# Fitting an antibody to a DUF3781 protein

How does an antibody grip a surface where oily side chains, acidic groups and exposed backbone sit side by side? Burying the oily parts is favorable, but every polar group that loses its water needs a new partner. That is the problem posed by this bacterial DUF3781 domain-containing protein.

Target: MEHLLKAIIMERLCYTQLVYDRINRKLGLHLSPQEIESFVSDIIKCTDEAHILKKGKNYYISNGTVHIRITINSATYRVITVDKI

Starting antibody Fv: VH: QVQLQESGAELVRPGASVKLSCKASGYDSDSLIMNWVKQRPGQGLEWIGNIFLQYGFLNYNQKFKDKATLTVDKSSNTAYIQLSSPTSEDSAVYYCTRTDENNFYWGQGTTLTVSA VL: DIQLTQSPALMSASPGEKVTMTCSASSSVKDVYWYQQKPRSSPKPWIYLTSKLESGVPARFSGSGSGTSYSLTISSMEAEDAATYYCQQNYQSPWTFGGGTKLELK

A model of the two together, with the target as the first chain:
Amino acid sequence: MEHLLKAIIMERLCYTQLVYDRINRKLGLHLSPQEIESFVSDIIKCTDEAHILKKGKNYYISNGTVHIRITINSATYRVITVDKI
Amino acid sequence: QVQLQESGAELVRPGASVKLSCKASGYDSDSLIMNWVKQRPGQGLEWIGNIFLQYGFLNYNQKFKDKATLTVDKSSNTAYIQLSSPTSEDSAVYYCTRTDENNFYWGQGTTLTVSA
Amino acid sequence: DIQLTQSPALMSASPGEKVTMTCSASSSVKDVYWYQQKPRSSPKPWIYLTSKLESGVPARFSGSGSGTSYSLTISSMEAEDAATYYCQQNYQSPWTFGGGTKLELK
């Protein structure tokens, strides 16, 4: 049974214009902004609640299947960055 | 539920390139992360890499980066693994698997035999 | 790469016996996953996130552990439990699997 936090994150995700280019560069992708949003949402959906860590002002969502960590501001739900892990 | 249909058993000579396929069908098949796993007879399992089918996002085990090439045909929801310059050490069962919210569903496996 | 070492490589148990097998990681991982494989079949997901049973897995199975030390336990052996069990981690790339524990019915 999924925890409420993941549902809140999925509902409230938001993006800045700069983050789309950042994600493409970090991951070697050439996705449109809409495709980036789908990509991030699909990864979060496939990540178990137990792998969501709140540390400081951020949520860190670590997906071991695709080896990506997504960093989200915990107050605004803005995607800050992604990292290969 | 997503179903995985792998290509049939292959017998190849050393050096003859081979390409194995795994077609996904069923629910929600557009948002699939497909993995390839190698199992030699009586041996353990080795992860080769994966591909996020919709996005073409690849992750490789560094051990296999020069051996295996993972590709996708998005229109048919089919993932492929191509093995370059096969040797007897590449003889194994190759599984495709899908991952969906931490659920790991395995295909039936394709046996590859590389003759001496 | 994180090496997973499973022990024992081979064990036997009679119906009703408690079975415990281990998976030791060369460095700390957050969770392990367990798979059951029978002859001429693909591995089946069995336990995820260390302790959560996959759908259809009998309640006699349990998983536990943290850090570098993990285990799978069968509270009371049944004939259908004879299989090879693999542990796996995906905390660090690449995914790695243990060498397996073959469980035979005595």

Every structure and outcome here comes from a prediction model, with no binding measured. Numbering runs sequentially along each chain, rather than by an antibody scheme. Binder residues are marked heavy or light, and each candidate is compared with the reference, the best design so far.

## Heavy D28S and F52Y

Problem: Do heavy D to S at position 28 and F to Y at 52 improve predicted binding?

Solution: No, they worsen it. Heavy D28 has no consistent target contact, while heavy F52 rests against target F39, D42 and I43. The candidate cannot be placed reliably. A hydroxyl may suit that partly oily patch poorly, but neither edit is tested alone.

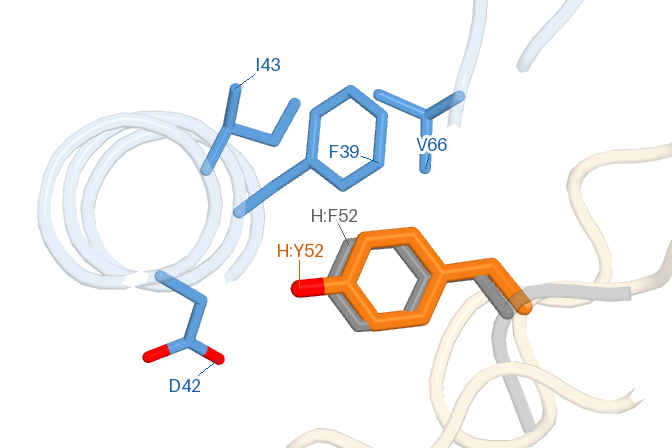
Heavy F52Y near target F39, D42, I43 and V66, with the old side chain gray, the new one orange and target residues blue. The close-ups each come from a single predicted structure, whose polar contacts are dashed; the discussion ignores those that don't recur across predictions.

## Heavy F57L and N59W

Problem: With heavy F to L at position 57 and N to W at 59, is binding predicted to drop?

Solution: Yes, sharply, and the pose becomes uncertain. Heavy F57 covers target L27, L29, F39, V66 and I68, while heavy N59 hydrogen-bonds to the V66 backbone. Less oily coverage, a lost bond or both could be responsible.

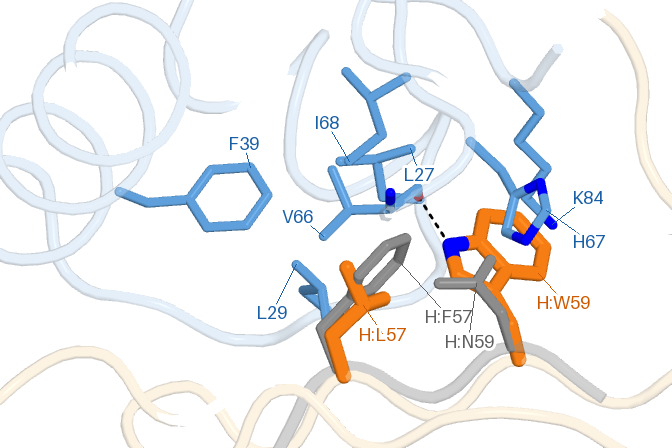
Heavy F57L and N59W by target L27, L29, F39, V66, H67 and I68.

## Heavy Y55L

Problem: Would you expect heavy Y to L at position 55 to help engagement?

Solution: No, it should hinder it badly. The tyrosine lies against target L31, S38 and F39, and hydrogen-bonds to D42 and the backbone of S38 and F39. Leucine's side chain cannot make such bonds, and no dependable pose emerges.

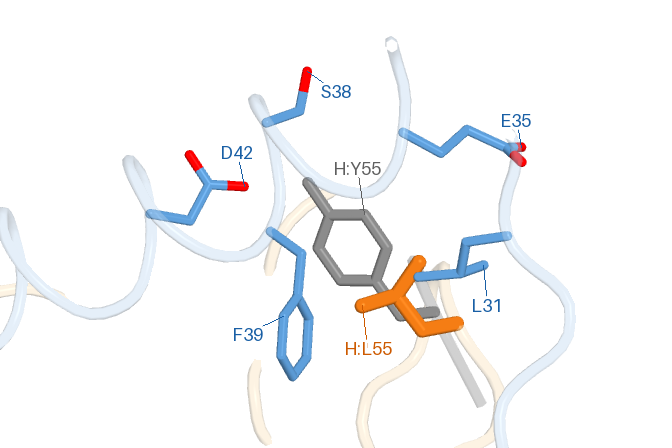
Heavy Y55L laid onto the earlier pose, beside target L31, S38, F39 and D42.

## Light D31S

Problem: Is the candidate with light D to S at position 31 a poorer predicted binder?

Solution: Yes, it is poorer, and its placement is uncertain. The aspartate hydrogen-bonds to target H51. Serine, shorter and uncharged, is probably a weaker partner for that histidine.

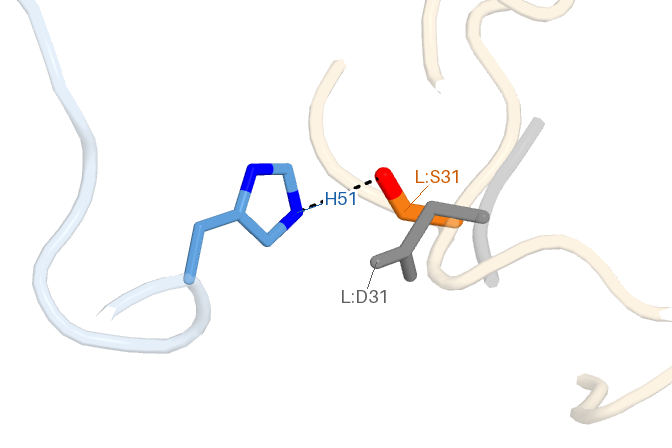
Light D31S beside target H51.

## Heavy Y55M

Problem: If heavy Y to M at position 55 were the only difference, would predicted binding hold?

Solution: No, it would fall steeply, again without a trustworthy pose. Methionine is flexible, but like leucine it lacks the ring and hydroxyl that tyrosine presents to target S38, F39 and D42.

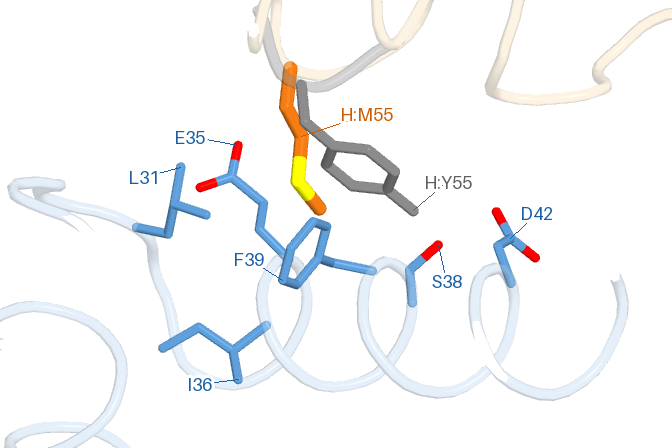
Heavy Y55M near target L31, S38, F39 and D42.

## Light K52R

Problem: If we make light K to R at position 52, do we lose predicted affinity?

Solution: No, we gain it, and this becomes the reference. Either residue forms a salt bridge with target D48, but arginine's broad, flat tip may meet the carboxylate better. The gain comes although heavy N59 loses its packing against target H67, and heavy E101 against target K45.

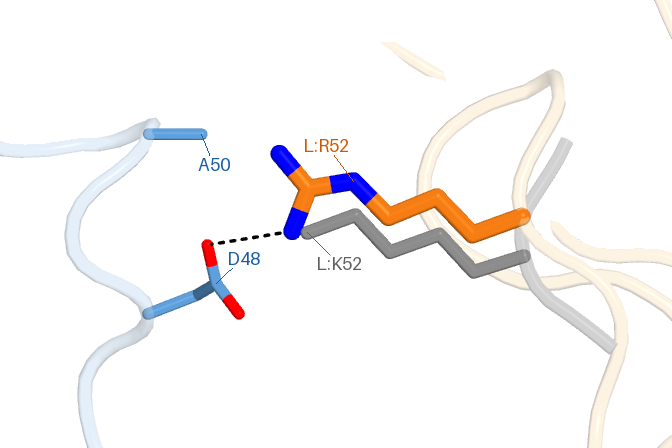
Light K52R near target D48 and A50.

## Heavy S31R and T99V

Problem: Do heavy S to R at position 31 and T to V at 99 tighten modelled binding?

Solution: No, they weaken it. Heavy R31 turns simple contact with target D42 into a salt bridge, and heavy V99 settles against target T65, which threonine only grazes. These apparent gains do not explain the decline.

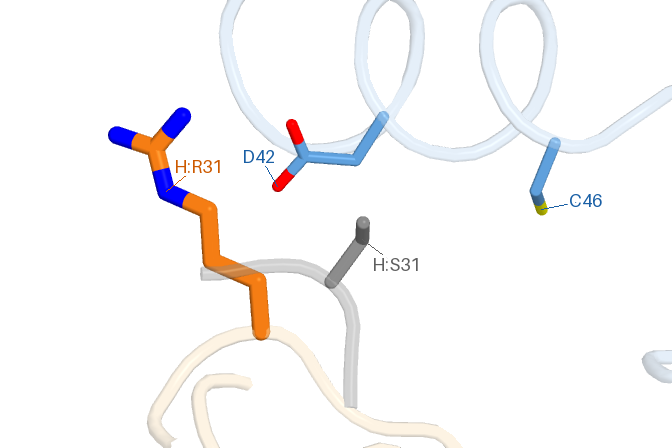
Heavy S31R near target D42 and C46.

## Heavy Q54R and light L49F

Problem: Given heavy Q to R at position 54 and light L to F at 49, is binding predicted to drop?

Solution: Yes, it is. Heavy R54 forms a salt bridge with target D42, which glutamine only brushes, and light F49 keeps leucine's contacts with target D48 and H51. Heavy N59 regains target H67, but heavy F57 slips off target V66. Neither edit can be singled out.

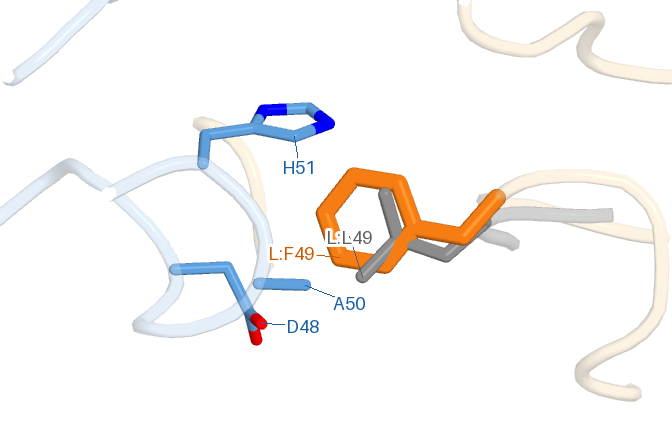
Light L49F near target D48, A50 and H51.

## Heavy N59G and light S93A

Problem: Would you expect heavy N to G at position 59 and light S to A at 93 to help?

Solution: No, they should greatly hinder engagement, and the pose is unresolved. Glycine removes the side chain that bonds to the target V66 backbone, while alanine trims a residue touching target H67. Either loss may matter.

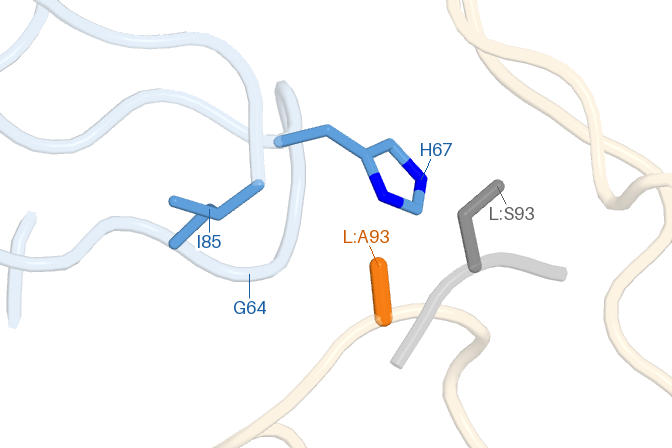
Light S93A near target G64, H67 and I85.

## Heavy I33L

Problem: Does heavy I to L at position 33 give a poorer predicted binder?

Solution: Yes, far poorer, with no reliable placement. Isoleucine nestles against target T65 and V66. Leucine is the same size but branches farther from the backbone, suggesting that exact shape matters here.

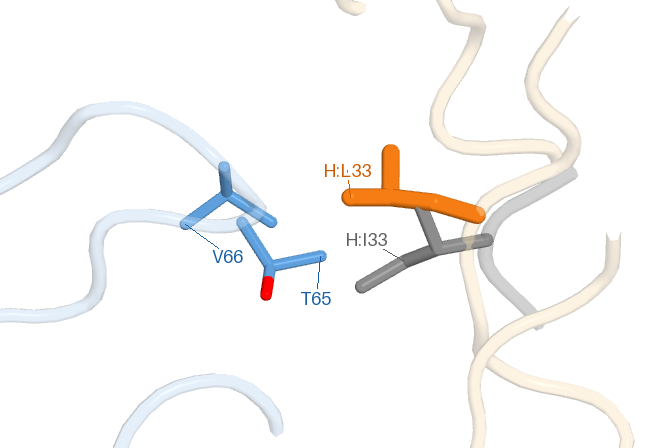
Heavy I33L beside target T65 and V66.

## Heavy F57Y and light Q92R

Problem: With heavy F to Y at position 57 and light Q to R at 92, would predicted binding stay the same?

Solution: No, it would increase, and both edits enter the reference. Heavy Y57 preserves the ring's oily contacts, while light R92 skims target I85 as well as H67. Nearby, heavy Y55 gains packing against target D42, and light S93 gains a backbone hydrogen bond to target H67. The credit cannot be divided between the edits.

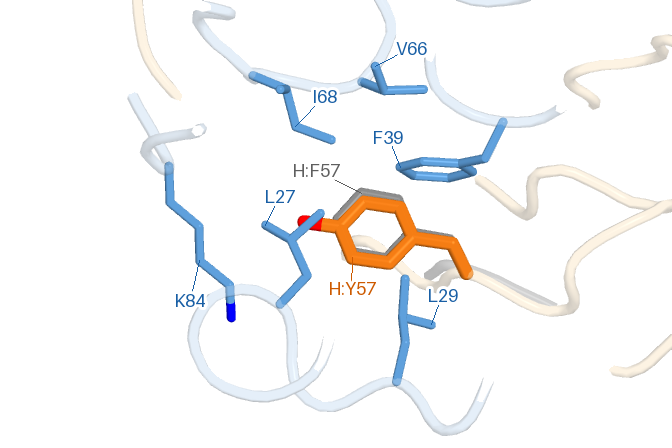
Heavy F57Y among target L27, L29, F39, V66 and I68.

## Light L49R

Problem: If we make light L to R at position 49, do we lose predicted affinity?

Solution: Yes, it falls. Arginine keeps leucine's contact with target D48 and adds a salt bridge. Light R52 already pairs with that acid, so another positive charge may not repay the cost of shedding its water.

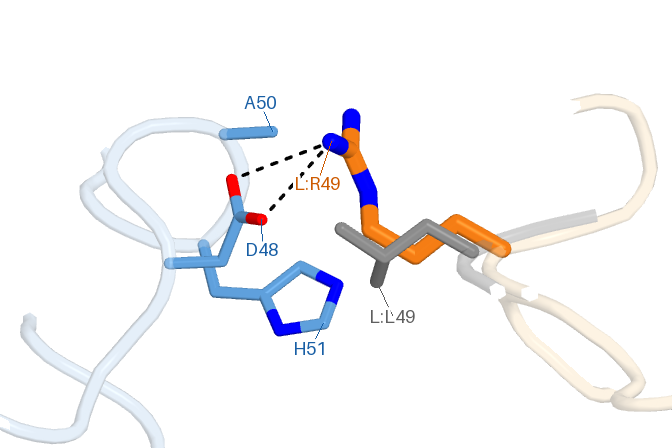
Light L49R near target D48, A50 and H51.

## Light R52Y and S93K

Problem: Do light R to Y at position 52 and S to K at 93 improve predicted binding?

Solution: No, it becomes much worse, and the pose is uncertain. Tyrosine cannot keep the salt bridge to target D48, and lysine may be too long for serine's place against target H67. Their effects are not separated.

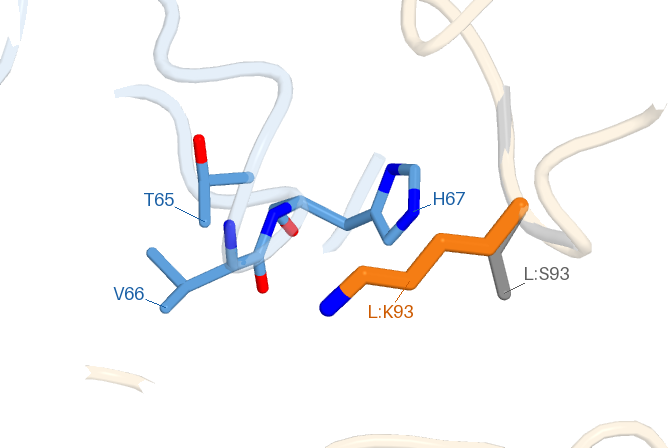
Light S93K laid onto the earlier pose, near target T65, V66 and H67.

## Heavy N59F

Problem: Assume heavy N to F at position 59. Is binding predicted to drop?

Solution: Yes, severely. The ring leans on target H67 but gives up the hydrogen bond to the V66 backbone. Heavy Y57 also loses target L27, though light L49 picks up target H51. The bond looks more valuable than added bulk, consistent with the candidates carrying tryptophan or glycine here.

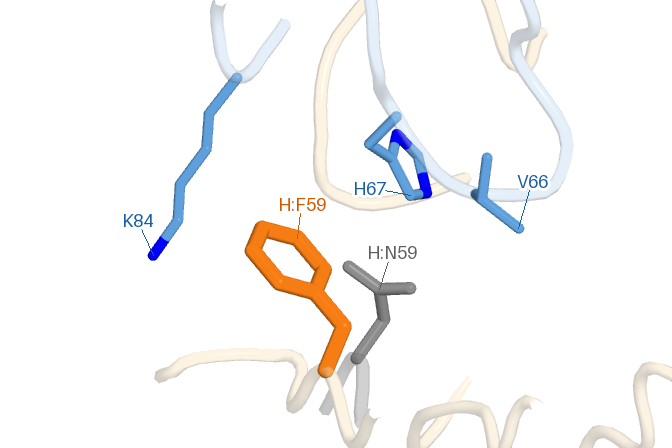
Heavy N59F near target V66, H67 and K84.

## Heavy Y55R

Problem: Would you expect heavy Y to R at position 55 to help engagement?

Solution: No, it should hurt considerably, and no convincing pose appears. Arginine could in principle pair with target D42, but like leucine and methionine, it apparently cannot reproduce tyrosine's combined packing and hydrogen bonding around target S38 and F39.

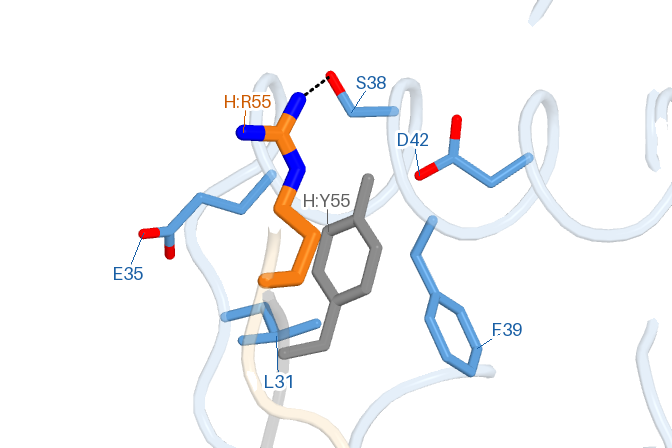
Heavy Y55R near target L31, S38, F39 and D42.

## Light W95D

Problem: Does light W to D at position 95 give a poorer predicted binder?

Solution: No, a far better one, which becomes the reference. Tryptophan touches target T65 and bonds to the G64 backbone, whereas aspartate hydrogen-bonds to target H67. Heavy F52 now reaches target V66, and light R92 settles against target I85, despite nearing the like-charged target R69. A small acid may both suit the histidine and let the surfaces sit closer.

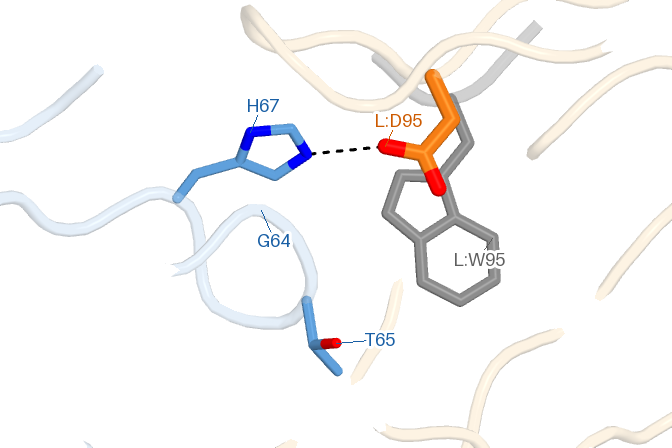
Light W95D near target G64, T65 and H67.

## Heavy D30T and N102T

Problem: With heavy D to T at position 30 and N to T at 102, would predicted binding stay the same?

Solution: Yes, roughly, so the reference stands. Heavy position 30 only grazes target D42 either way. Heavy T102 loses asparagine's hydrogen bond and close fit to target D48, suggesting these are dispensable unless the other edit compensates.

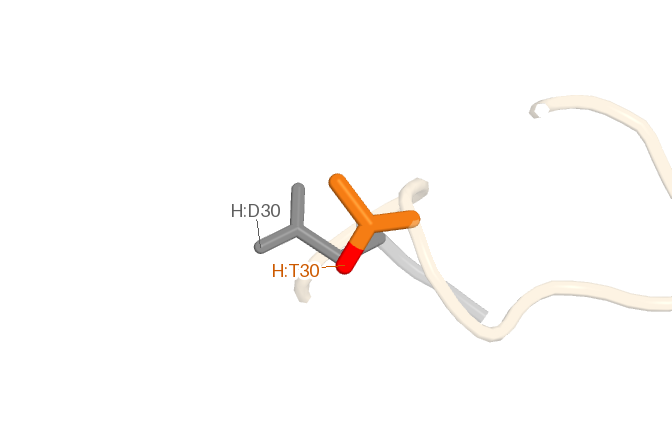
Heavy D30T, with no target residue close enough to be drawn.

## What this target wants

The best design carries heavy F57Y with light K52R, Q92R and W95D. It is predicted to bind far better than the start, with a confidently modelled interface.

Final design: VH: QVQLQESGAELVRPGASVKLSCKASGYDSDSLIMNWVKQRPGQGLEWIGNIFLQYGYLNYNQKFKDKATLTVDKSSNTAYIQLSSPTSEDSAVYYCTRTDENNFYWGQGTTLTVSA VL: DIQLTQSPALMSASPGEKVTMTCSASSSVKDVYWYQQKPRSSPKPWIYLTSRLESGVPARFSGSGSGTSYSLTISSMEAEDAATYYCQQNYRSPDTFGGGTKLELK

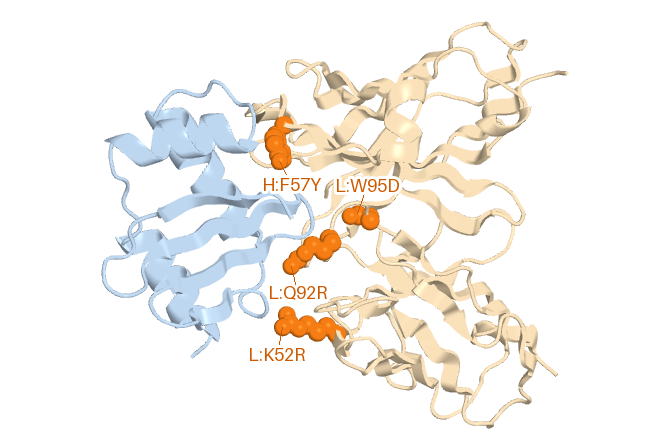
The final complex, target pale blue and binder pale orange, with side chains that differ from the start as orange spheres.

The predictions favor an aromatic heavy-chain core: F52 and Y57 over the oily patch around target F39, and Y55 both packing and hydrogen-bonding. They also favor isoleucine's shape at heavy 33 and an asparagine at heavy 59 to meet the target V66 backbone. On the light chain, they favor aspartates at 31 and 95 for target H51 and H67, and arginine at 52 for target D48.

They argue against replacing heavy Y55, I33 or N59, and against returning to a bulky tryptophan at light 95. Extra salt bridges also deserve caution: every candidate that adds one to target D42 or D48 is predicted to bind worse, although only light L49R tests this alone.